Designing a nanobody against a UspA domain protein

The target is a UspA domain-containing protein from Propionibacteriaceae, and the sequence used here may be just one domain of it. The site lies toward the C-terminal end, where a helical stretch rich in leucines leads through a loop into a strand.

The target sequence: MSVVAVAYNSSDAGRAALRSGIAEAKREGRGLVVLHVVEDLSADARDHAERETRAAVDAAGGDPDQVQVVVGAQGMDPAGALIDQAVQAGAELLVIGGRHRSAVGKLLMGSTVQRILLDAPMPLLFVKPDNR

The starting binder, a 120-residue nanobody: QVQLQESGGGLVQAGGSLRLSCAASGSFTSLLYMGWYRQAPGKQRELLASILDDGSTYYADSVKDRFTISRDNAKNTVYLQINSLKPEDTAVYYCNSLGEESRGLIKPYWGQGTQVTVSS

In silico complex, binder last:
């Protein structure tokens, strides 16, 4: 089953990416994998991150039967960890959020760019958060 | 769709220079990233230099003293000036880009490559 991956965190940008990813998955009839990379992968931190992420999916109207949540450690390379998880999930689209397109540029510089460009032709969908 | 076409390769003697060009055409709203890679026979493709739409550049340490990347946004063309060429620079040189199509969709594109051969 092809999937849409979402780079999620508990920011306005992360929530915007989640809403857009849910919409894309519904539009295409695809599953959704919500990727949440955290600094601390202790049992408590992982459980908290997963519960918070699933609450966010519910609040955004996601179908829990069609959504997988993956919580992983960011380690020393948060962008690389995110790309690795999206590739491992078999994602055909990665949704990322940010206030400016320069956030995409930072993701693209260095070894992370090589993974996207050389290993898999996975398009990115960049979204901006709603301003309130 | 973005198409990338490299040019400017060829045979050159050690110590010489070449200017590689890569012209982008097709349907896109912007080219967020343009870069140059090379692949020598039996080796993995390596990143040499890249340039973002804001002008920010990156150079691999192996080439930063000899290579210069630039772009002409009006022509949607990226250039790589390669100087003081050595036989170990012999490779196929590839242009690549991340192009933005409709509203936020960003896709990778690759050219077919241009051969650079440096004779001793």
């Amino acid at each position: 089953m092809s999937v849409v991956a979402v780079a999620y965190n508990s920011s306005d940008a992360g929530r915007a990416a989640l809403r857009s990813g849910i919409a894309e998955a519904k539009r295409e009839g695809r599953g959704l994998v919500v990727l949440h990379v955290v600094e601390d992968l202790s049992a408590d931190a992982r459980d908290h991150a997963e519960r918070e992420t699933r609450a966010a999916v519910d609040a955004a109207g996601g179908d829990p039967d069609q959504v997988q949540v993956v919580v992983g450690a960011q380690g020393m390379d948060p962008a690389g960890a995110l790309i690795d998880q999206a590739v491992q999930a078999g994602a055909e689209l990665l949704v990322i959020g940010g206030r400016h397109r320069s956030a995409v540029g930072k993701l693209l510089m260095g070894s992370t760019v090589q993974r996207i460009l050389l290993d898999a032709p996975m398009p990115l969908l960049f979204v901006k958060p709603d301003n309130r | 769709q973005v198409q990338l076409q490299e040019s400017g390769g060829g045979l050159v003697q050690a110590g010489g220079s070449l200017r590689l060009s890569c012209a982008a055409s097709g349907s896109f709203t912007s080219l967020l990233y343009m870069g140059w890679y090379r692949q020598a026979p039996g080796k993995q493709r390596e990143l040499l230099a890249s340039i973002l739409d804001d002008g920010s550049t990156y150079y691999a340490d192996s080439v930063k003293d000899r290579f210069t990347i630039s772009r002409d946004n009006a022509k949607n063309t990226v250039y790589l000036q390669i100087n003081s060429l050595k036989p170990e620079d012999t490779a196929v040189y590839y242009c690549n880009s991340l192009g933005e199509e409709s509203r936020g969709l960003i896709k990778p594109y690759w050219g077919q490559g241009t051969q650079v051969t440096v004779s001793s």

Residues are numbered sequentially along each chain, not by an antibody scheme. Nothing here is measured: every structure and every effect on binding is a model's prediction. Each new design makes substitutions in the working design, the best one so far, and is compared with it.

At the start, the binder's CDR3 runs along the target strand, with backbone hydrogen bonds from G104 to target F126 and from I106 to target L124. Binder S30, L32 and E100 meet target R101, while the framework residues Y37 and W110 rest against target L118.

Does the I106D/P108A variant lose affinity for the target? Yes, a large loss is predicted. In the working design, the side chain of I106 lies against target V104 and L124, and P108, also in CDR3, touches target L117. The variant cannot be placed on the target with confidence, so its contacts are unknown. Aspartate would bring a charge into a greasy patch, and alanine would give up proline's rigidity. Either could be responsible, and neither is kept.

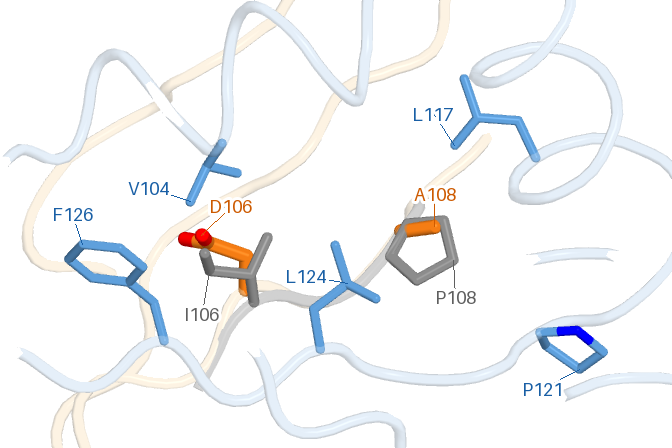
I106D/P108A laid onto the earlier design's pose near target V104, L117, P121, L124 and F126, with old side chains in gray, new ones in orange and target residues in blue. These views use one predicted model apiece and draw its polar contacts as dashes; only those that persist from model to model count as bonds in the text.

Would you expect S30A to destabilise the binder–target complex? No, the complex is likely stabilised. S30 in CDR1 forms a hydrogen bond with target R101, whereas alanine makes no lasting contact. The contacts do not explain the gain, though an exposed hydrogen bond may be worth little when water can supply the same thing. S30A enters the working design.

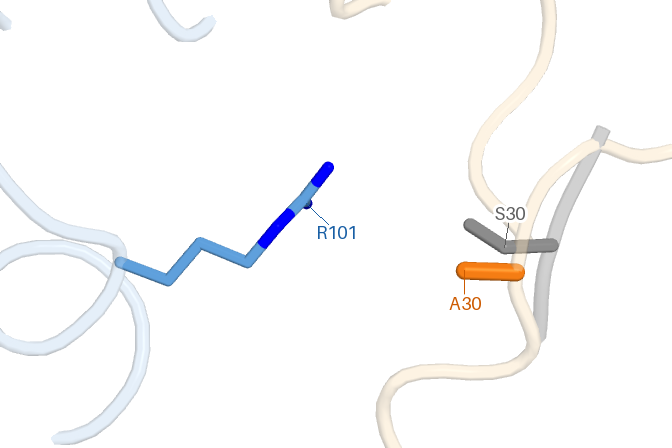
S30A beside target R101.

Is A30S/K107M predicted to improve on the working design? No, it is a step backward. The restored serine only grazes target R101. In CDR3, methionine lies against target P123 just as lysine does, and binder Y37 adds a contact with target L117. Undoing the helpful alanine is a plausible cause, although the methionine's share is not isolated. The working design keeps A30 and K107.

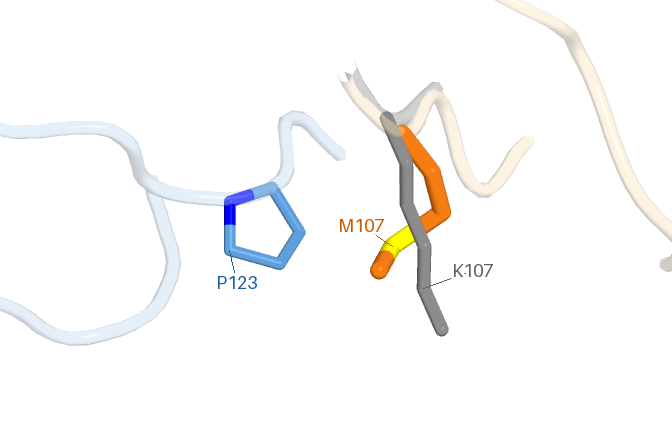
K107M beside target P123.

Is the N96W/S102R/K107M variant worse at binding than the working design? No, it is predicted to be better. At the base of CDR3, N96 hardly reaches target L117, but tryptophan settles against both L117 and L118. Position 102 has no steady target contact as serine or arginine, and M107 keeps the contact with target P123. Elsewhere, binder S50 gains a hydrogen bond to target Q114, and binder W110 trades target L118 for P121.

A broad aromatic ring covering two leucines is an appealing explanation, since burying nonpolar surface generally favors association. The substitutions arrive together, however, so none can be credited alone. All three are carried forward.

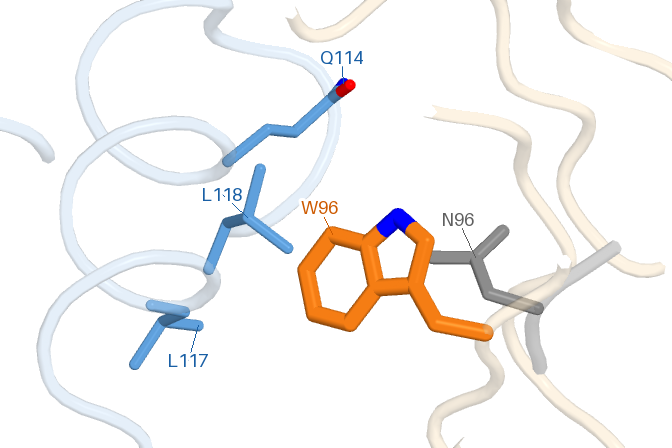
N96W with target Q114, L117 and L118.

Would E100R tighten or loosen the grip on the target? Loosen it greatly, the model predicts. E100 in CDR3 forms a salt bridge with target R101, and with arginine in its place no reliable pose emerges. The likely reason is that an attraction between opposite charges becomes a repulsion between like ones. As a lone substitution, this is direct evidence that the position matters, and E100 stays.

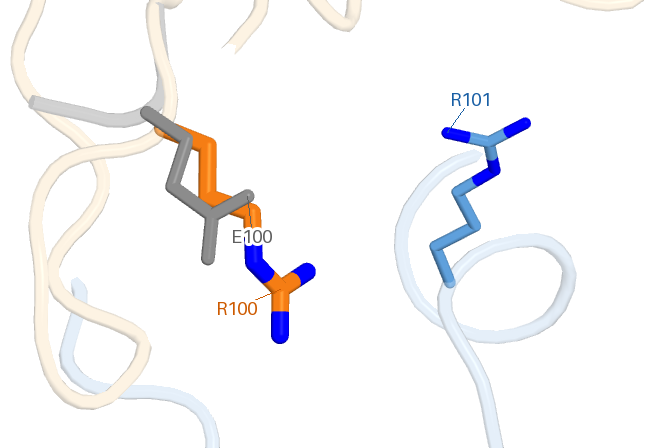
E100R beside target R101.

Does the Y58H/P108Y variant lose affinity for the target? Yes, predicted affinity falls sharply. Y58 in CDR2 lies against target S111 and Q114, and binder P108 now sits against target P121. The variant has no trustworthy pose from which to read new contacts. Histidine is smaller and more polar than tyrosine, while a tyrosine at 108 may crowd the interface or let CDR3 lose its shape. This design and I106D/P108A both replace the proline, which is suggestive, but each has a second suspect. The working design is unchanged.

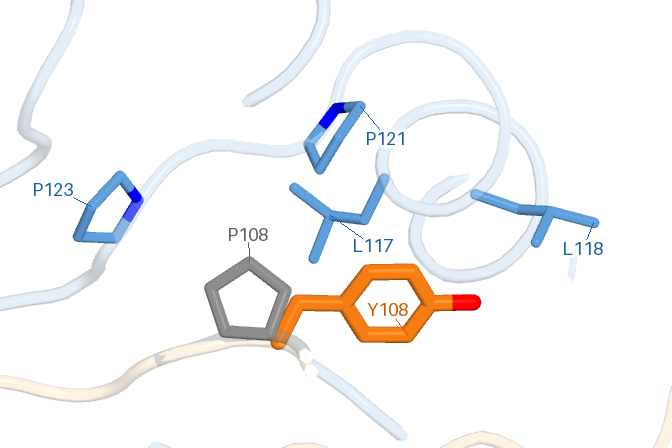
P108Y laid onto the earlier design's pose, with target L117, L118, P121 and P123.

Would you expect E100N/L105F/I106A to destabilise the complex? Yes, it is likely destabilised by a wide margin. The pose shifts, and N100 makes a hydrogen bond to target K128 in place of the salt bridge to R101. Binder L105 only skims the target strand and its neighbors, whereas F105 reaches target S20, E24, L125 and V127. A106 gives up isoleucine's contacts with target V104 and L124, and its backbone pairs with F126 instead.

Binder L32 also loses target R101, and binder L98 leaves target L108 for F126. CDR3 seems to have slid along the strand, and its new contacts apparently do not repay the ones it abandons. None of these substitutions is retained.

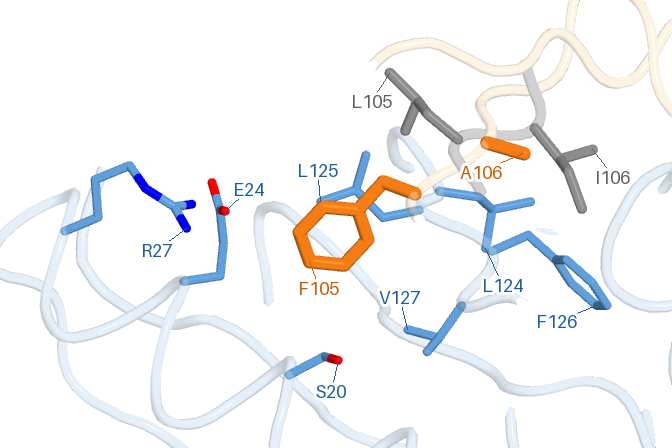
L105F/I106A with target S20, E24, R27 and the strand from L124 to V127.

Is L32V/S50T/L52Y predicted to be an improvement on the working design? No, it is a setback. The shorter V32 in CDR1 scarcely reaches target R101, and T50 lacks serine's hydrogen bond to target Q114. In CDR2, L52 rests on target G105 and M109, but Y52 instead makes a hydrogen bond to the backbone of target V104.

The pose moves: binder Y33 leaves target Q114 for H100, binder Y58 loses target S111, and binder D53 gains a salt bridge with target R101. Perhaps tyrosine is too bulky for the spot that leucine fills, though the three effects cannot be separated. The design is set aside.

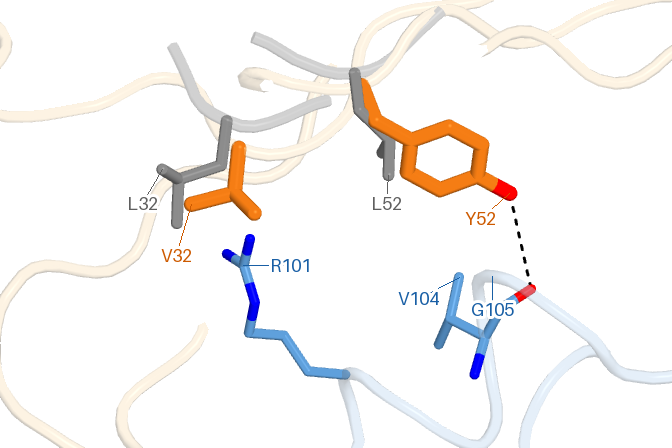
L52Y/L32V with target R101, V104 and G105, the old binder laid onto the new pose.

Does the Y58N/W96F variant bind worse than the working design? Yes, worse, according to the prediction. N58 offers a hydrogen bond to target Q114 in exchange for tyrosine's contacts with S111 and Q114. F96 touches target P121 rather than L117 and L118. Binder W110 loses target P121, and binder P108 picks up target M122. Both new side chains are smaller, so reduced coverage of the target helix may be the cost. Y58 and W96 remain.

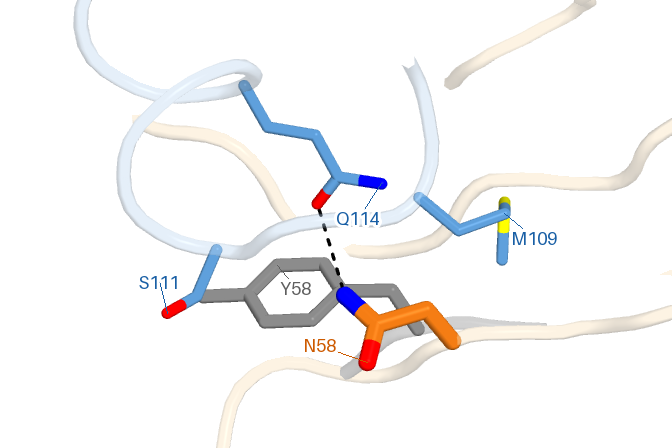
Y58N with target M109, S111 and Q114.

Would Y33L/Y58L tighten or loosen the grip on the target? It is expected to tighten it. L33 in CDR1 still lies against target Q114, without tyrosine's hydrogen bond to it. L58 keeps the contact with target S111 and lets go of Q114. Meanwhile, binder W96 gains a contact with target Q114, and the framework residue R45 forms a hydrogen bond to the backbone of target L118.

These side chains are smaller too, but unlike asparagine they are wholly nonpolar. They may let the binder sit more snugly around target Q114. Both leucines join the working design.

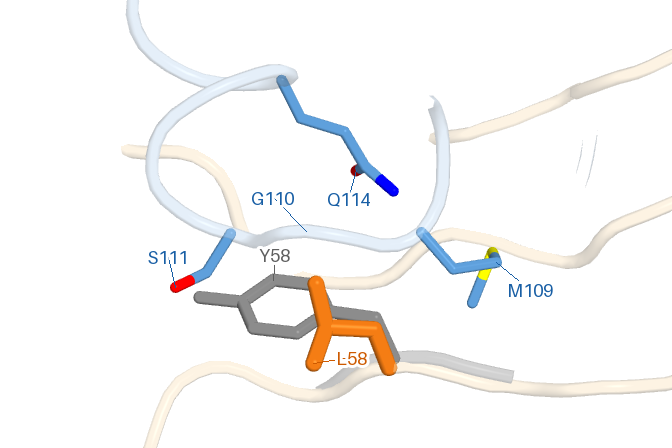
Y58L with target M109, G110, S111 and Q114.

Does the L33Y variant lose affinity for the target? Yes, the model predicts that affinity is lost. Tyrosine keeps leucine's contact with target Q114, restores the hydrogen bond to it and also touches target M109. The added contacts do not account for the result, but this single reversal does show that leucine is preferred at 33 when L58 is present. The larger ring may fit less comfortably. L33 is kept.

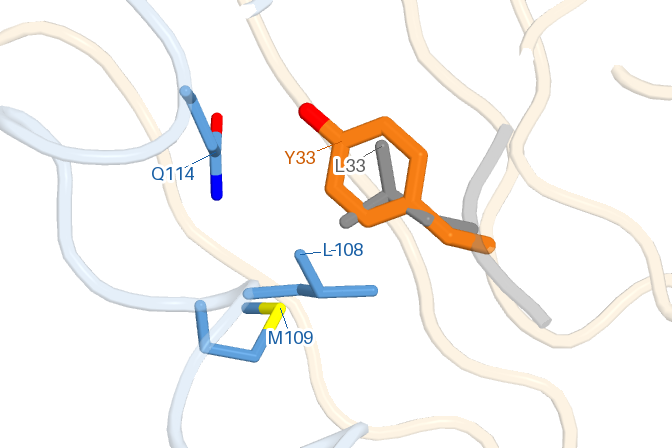
L33Y with target L108, M109 and Q114.

Would you expect L32Y/L98Y/G104L to destabilise the complex? No, its stability likely stays about the same. Binder L32 by now only brushes target V104, and Y32 makes fuller contact with it. In CDR3, Y98 keeps leucine's contact with target L108, adds L117 and L124, and forms a hydrogen bond to the backbone of target M122. L104 preserves glycine's backbone bond to target F126 and lays its side chain against that residue.

These positions seem to tolerate extra bulk, although gains and losses could be cancelling. With no clear advantage, the working design stands.

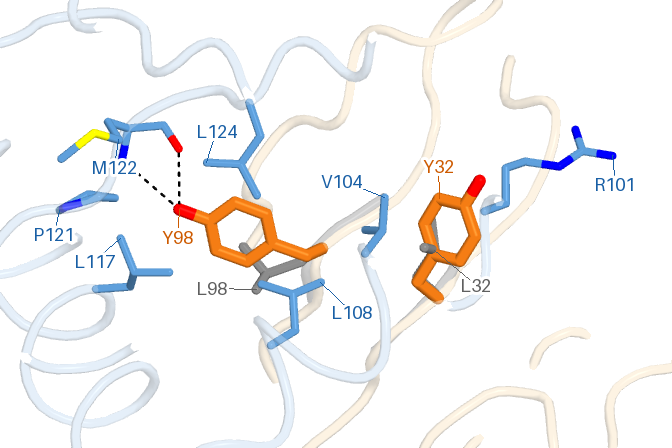
L98Y/L32Y with target R101, V104, L108, L117, P121, M122 and L124.

Is A30S/L33Y predicted to improve on the working design? No, it falls behind. Neither alanine nor serine at 30 holds a steady target contact here. Y33 again touches target Q114 and adds a hydrogen bond that leucine cannot make, and binder D53 gains a salt bridge with target R101. The new polar contacts do not explain the decline, but it agrees with the earlier single substitutions, which favor A30 and L33. Both stay.

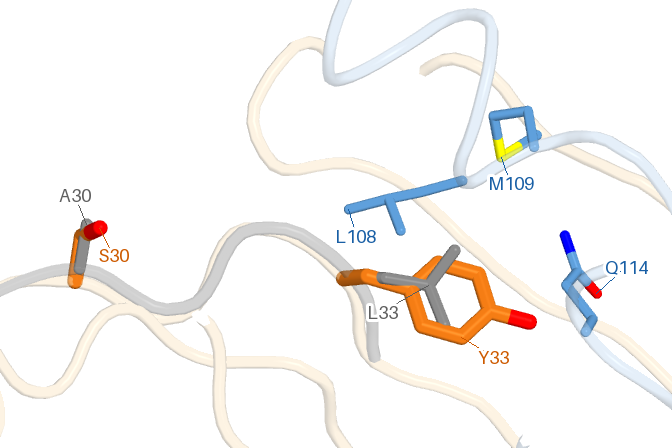
L33Y/A30S with target L108, M109 and Q114.

Is the L33R/S56T/M107K variant worse at binding than the working design? Yes, it is predicted to be far worse. R33 leaves target Q114 to touch L107 and form a hydrogen bond with the backbone of target V104. In CDR2, T56 loses serine's faint contact with target M109, while K107 touches target P123 as methionine does.

The pose shifts. Binder L52, D53 and L58 find new partners, but binder Y37 and R45 lose target L118, and binder S50 loses target Q114. A long, charged side chain at 33 may be pushing the binder off this helix, though the other substitutions could contribute. None is adopted.

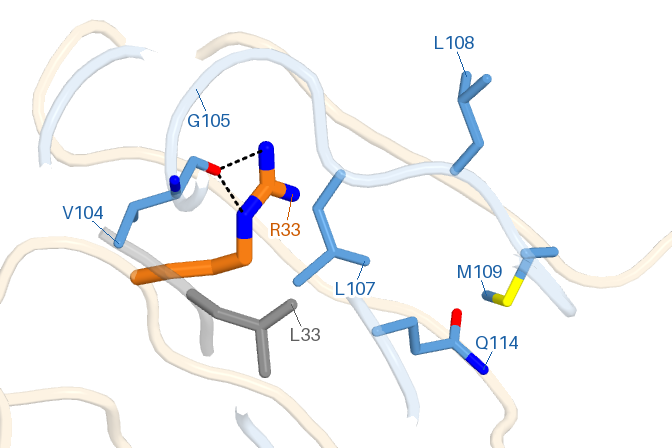
L33R with target V104, G105, L107, L108, M109 and Q114.

Would L33P/R103L tighten or loosen the grip on the target? The prediction is a much looser grip. P33 gives up leucine's contact with target Q114 and only skirts L107 and L118. In CDR3, R103 has no steady partner, and L103 just grazes target L125. Binder I106 trades target V104 for F126. Proline lacks a backbone NH and may distort the end of CDR1, but its effect is not isolated. The working design keeps L33 and R103.

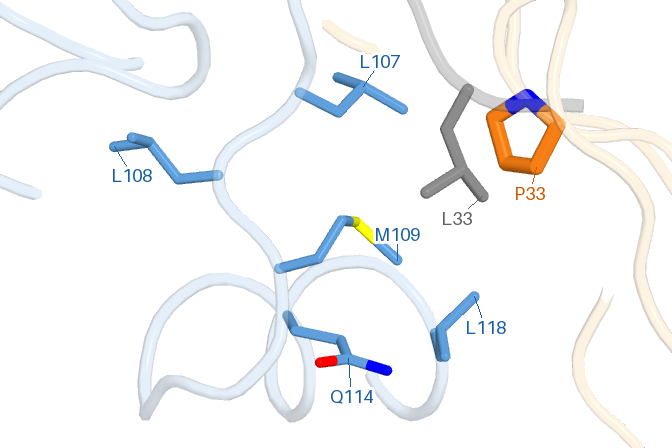
L33P with target L107, L108, M109, Q114 and L118.

The best design overall is the one reached with Y33L/Y58L, which differs from the start by S30A/Y33L/Y58L/N96W/S102R/K107M. It is predicted to bind far better than the starting nanobody, and its interface is modelled with confidence.

Its sequence: QVQLQESGGGLVQAGGSLRLSCAASGSFTALLLMGWYRQAPGKQRELLASILDDGSTLYADSVKDRFTISRDNAKNTVYLQINSLKPEDTAVYYCWSLGEERRGLIMPYWGQGTQVTVSS

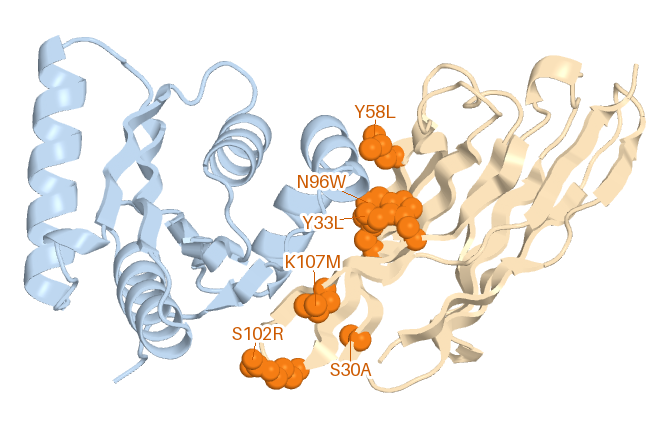
The whole final complex, with the target in pale blue, the binder in pale orange and the side chains that differ from the start as orange spheres.

The predictions favor a binder that covers the target's helical stretch with nonpolar side chains while CDR3 pairs with its strand. Around target Q114 and L118, that means binder L33, Y37, L47 and W96, supported by hydrogen bonds from S50 and R45, the latter also forming a salt bridge with target D119. Binder leucines at 52, 58 and 98 cover target G105 and M109, S111, and L108, respectively. Along the strand, binder G104 and I106 supply backbone bonds, with the isoleucine side chain against target V104. Binder M107 meets target P123, and binder P108 and W110 meet target P121.

The clearest preferences, each tested alone, are for glutamate at binder position 100 opposite target R101, leucine over tyrosine at 33 and alanine over serine at 30. The predictions argue against a positive charge at 100 and, less directly, against arginine or proline at 33, polar residues at 58, a smaller ring at 96 and replacing I106 or P108. They favor keeping the overall fit over collecting extra hydrogen bonds, since every design that shifts the pose is predicted to bind worse despite its new contacts.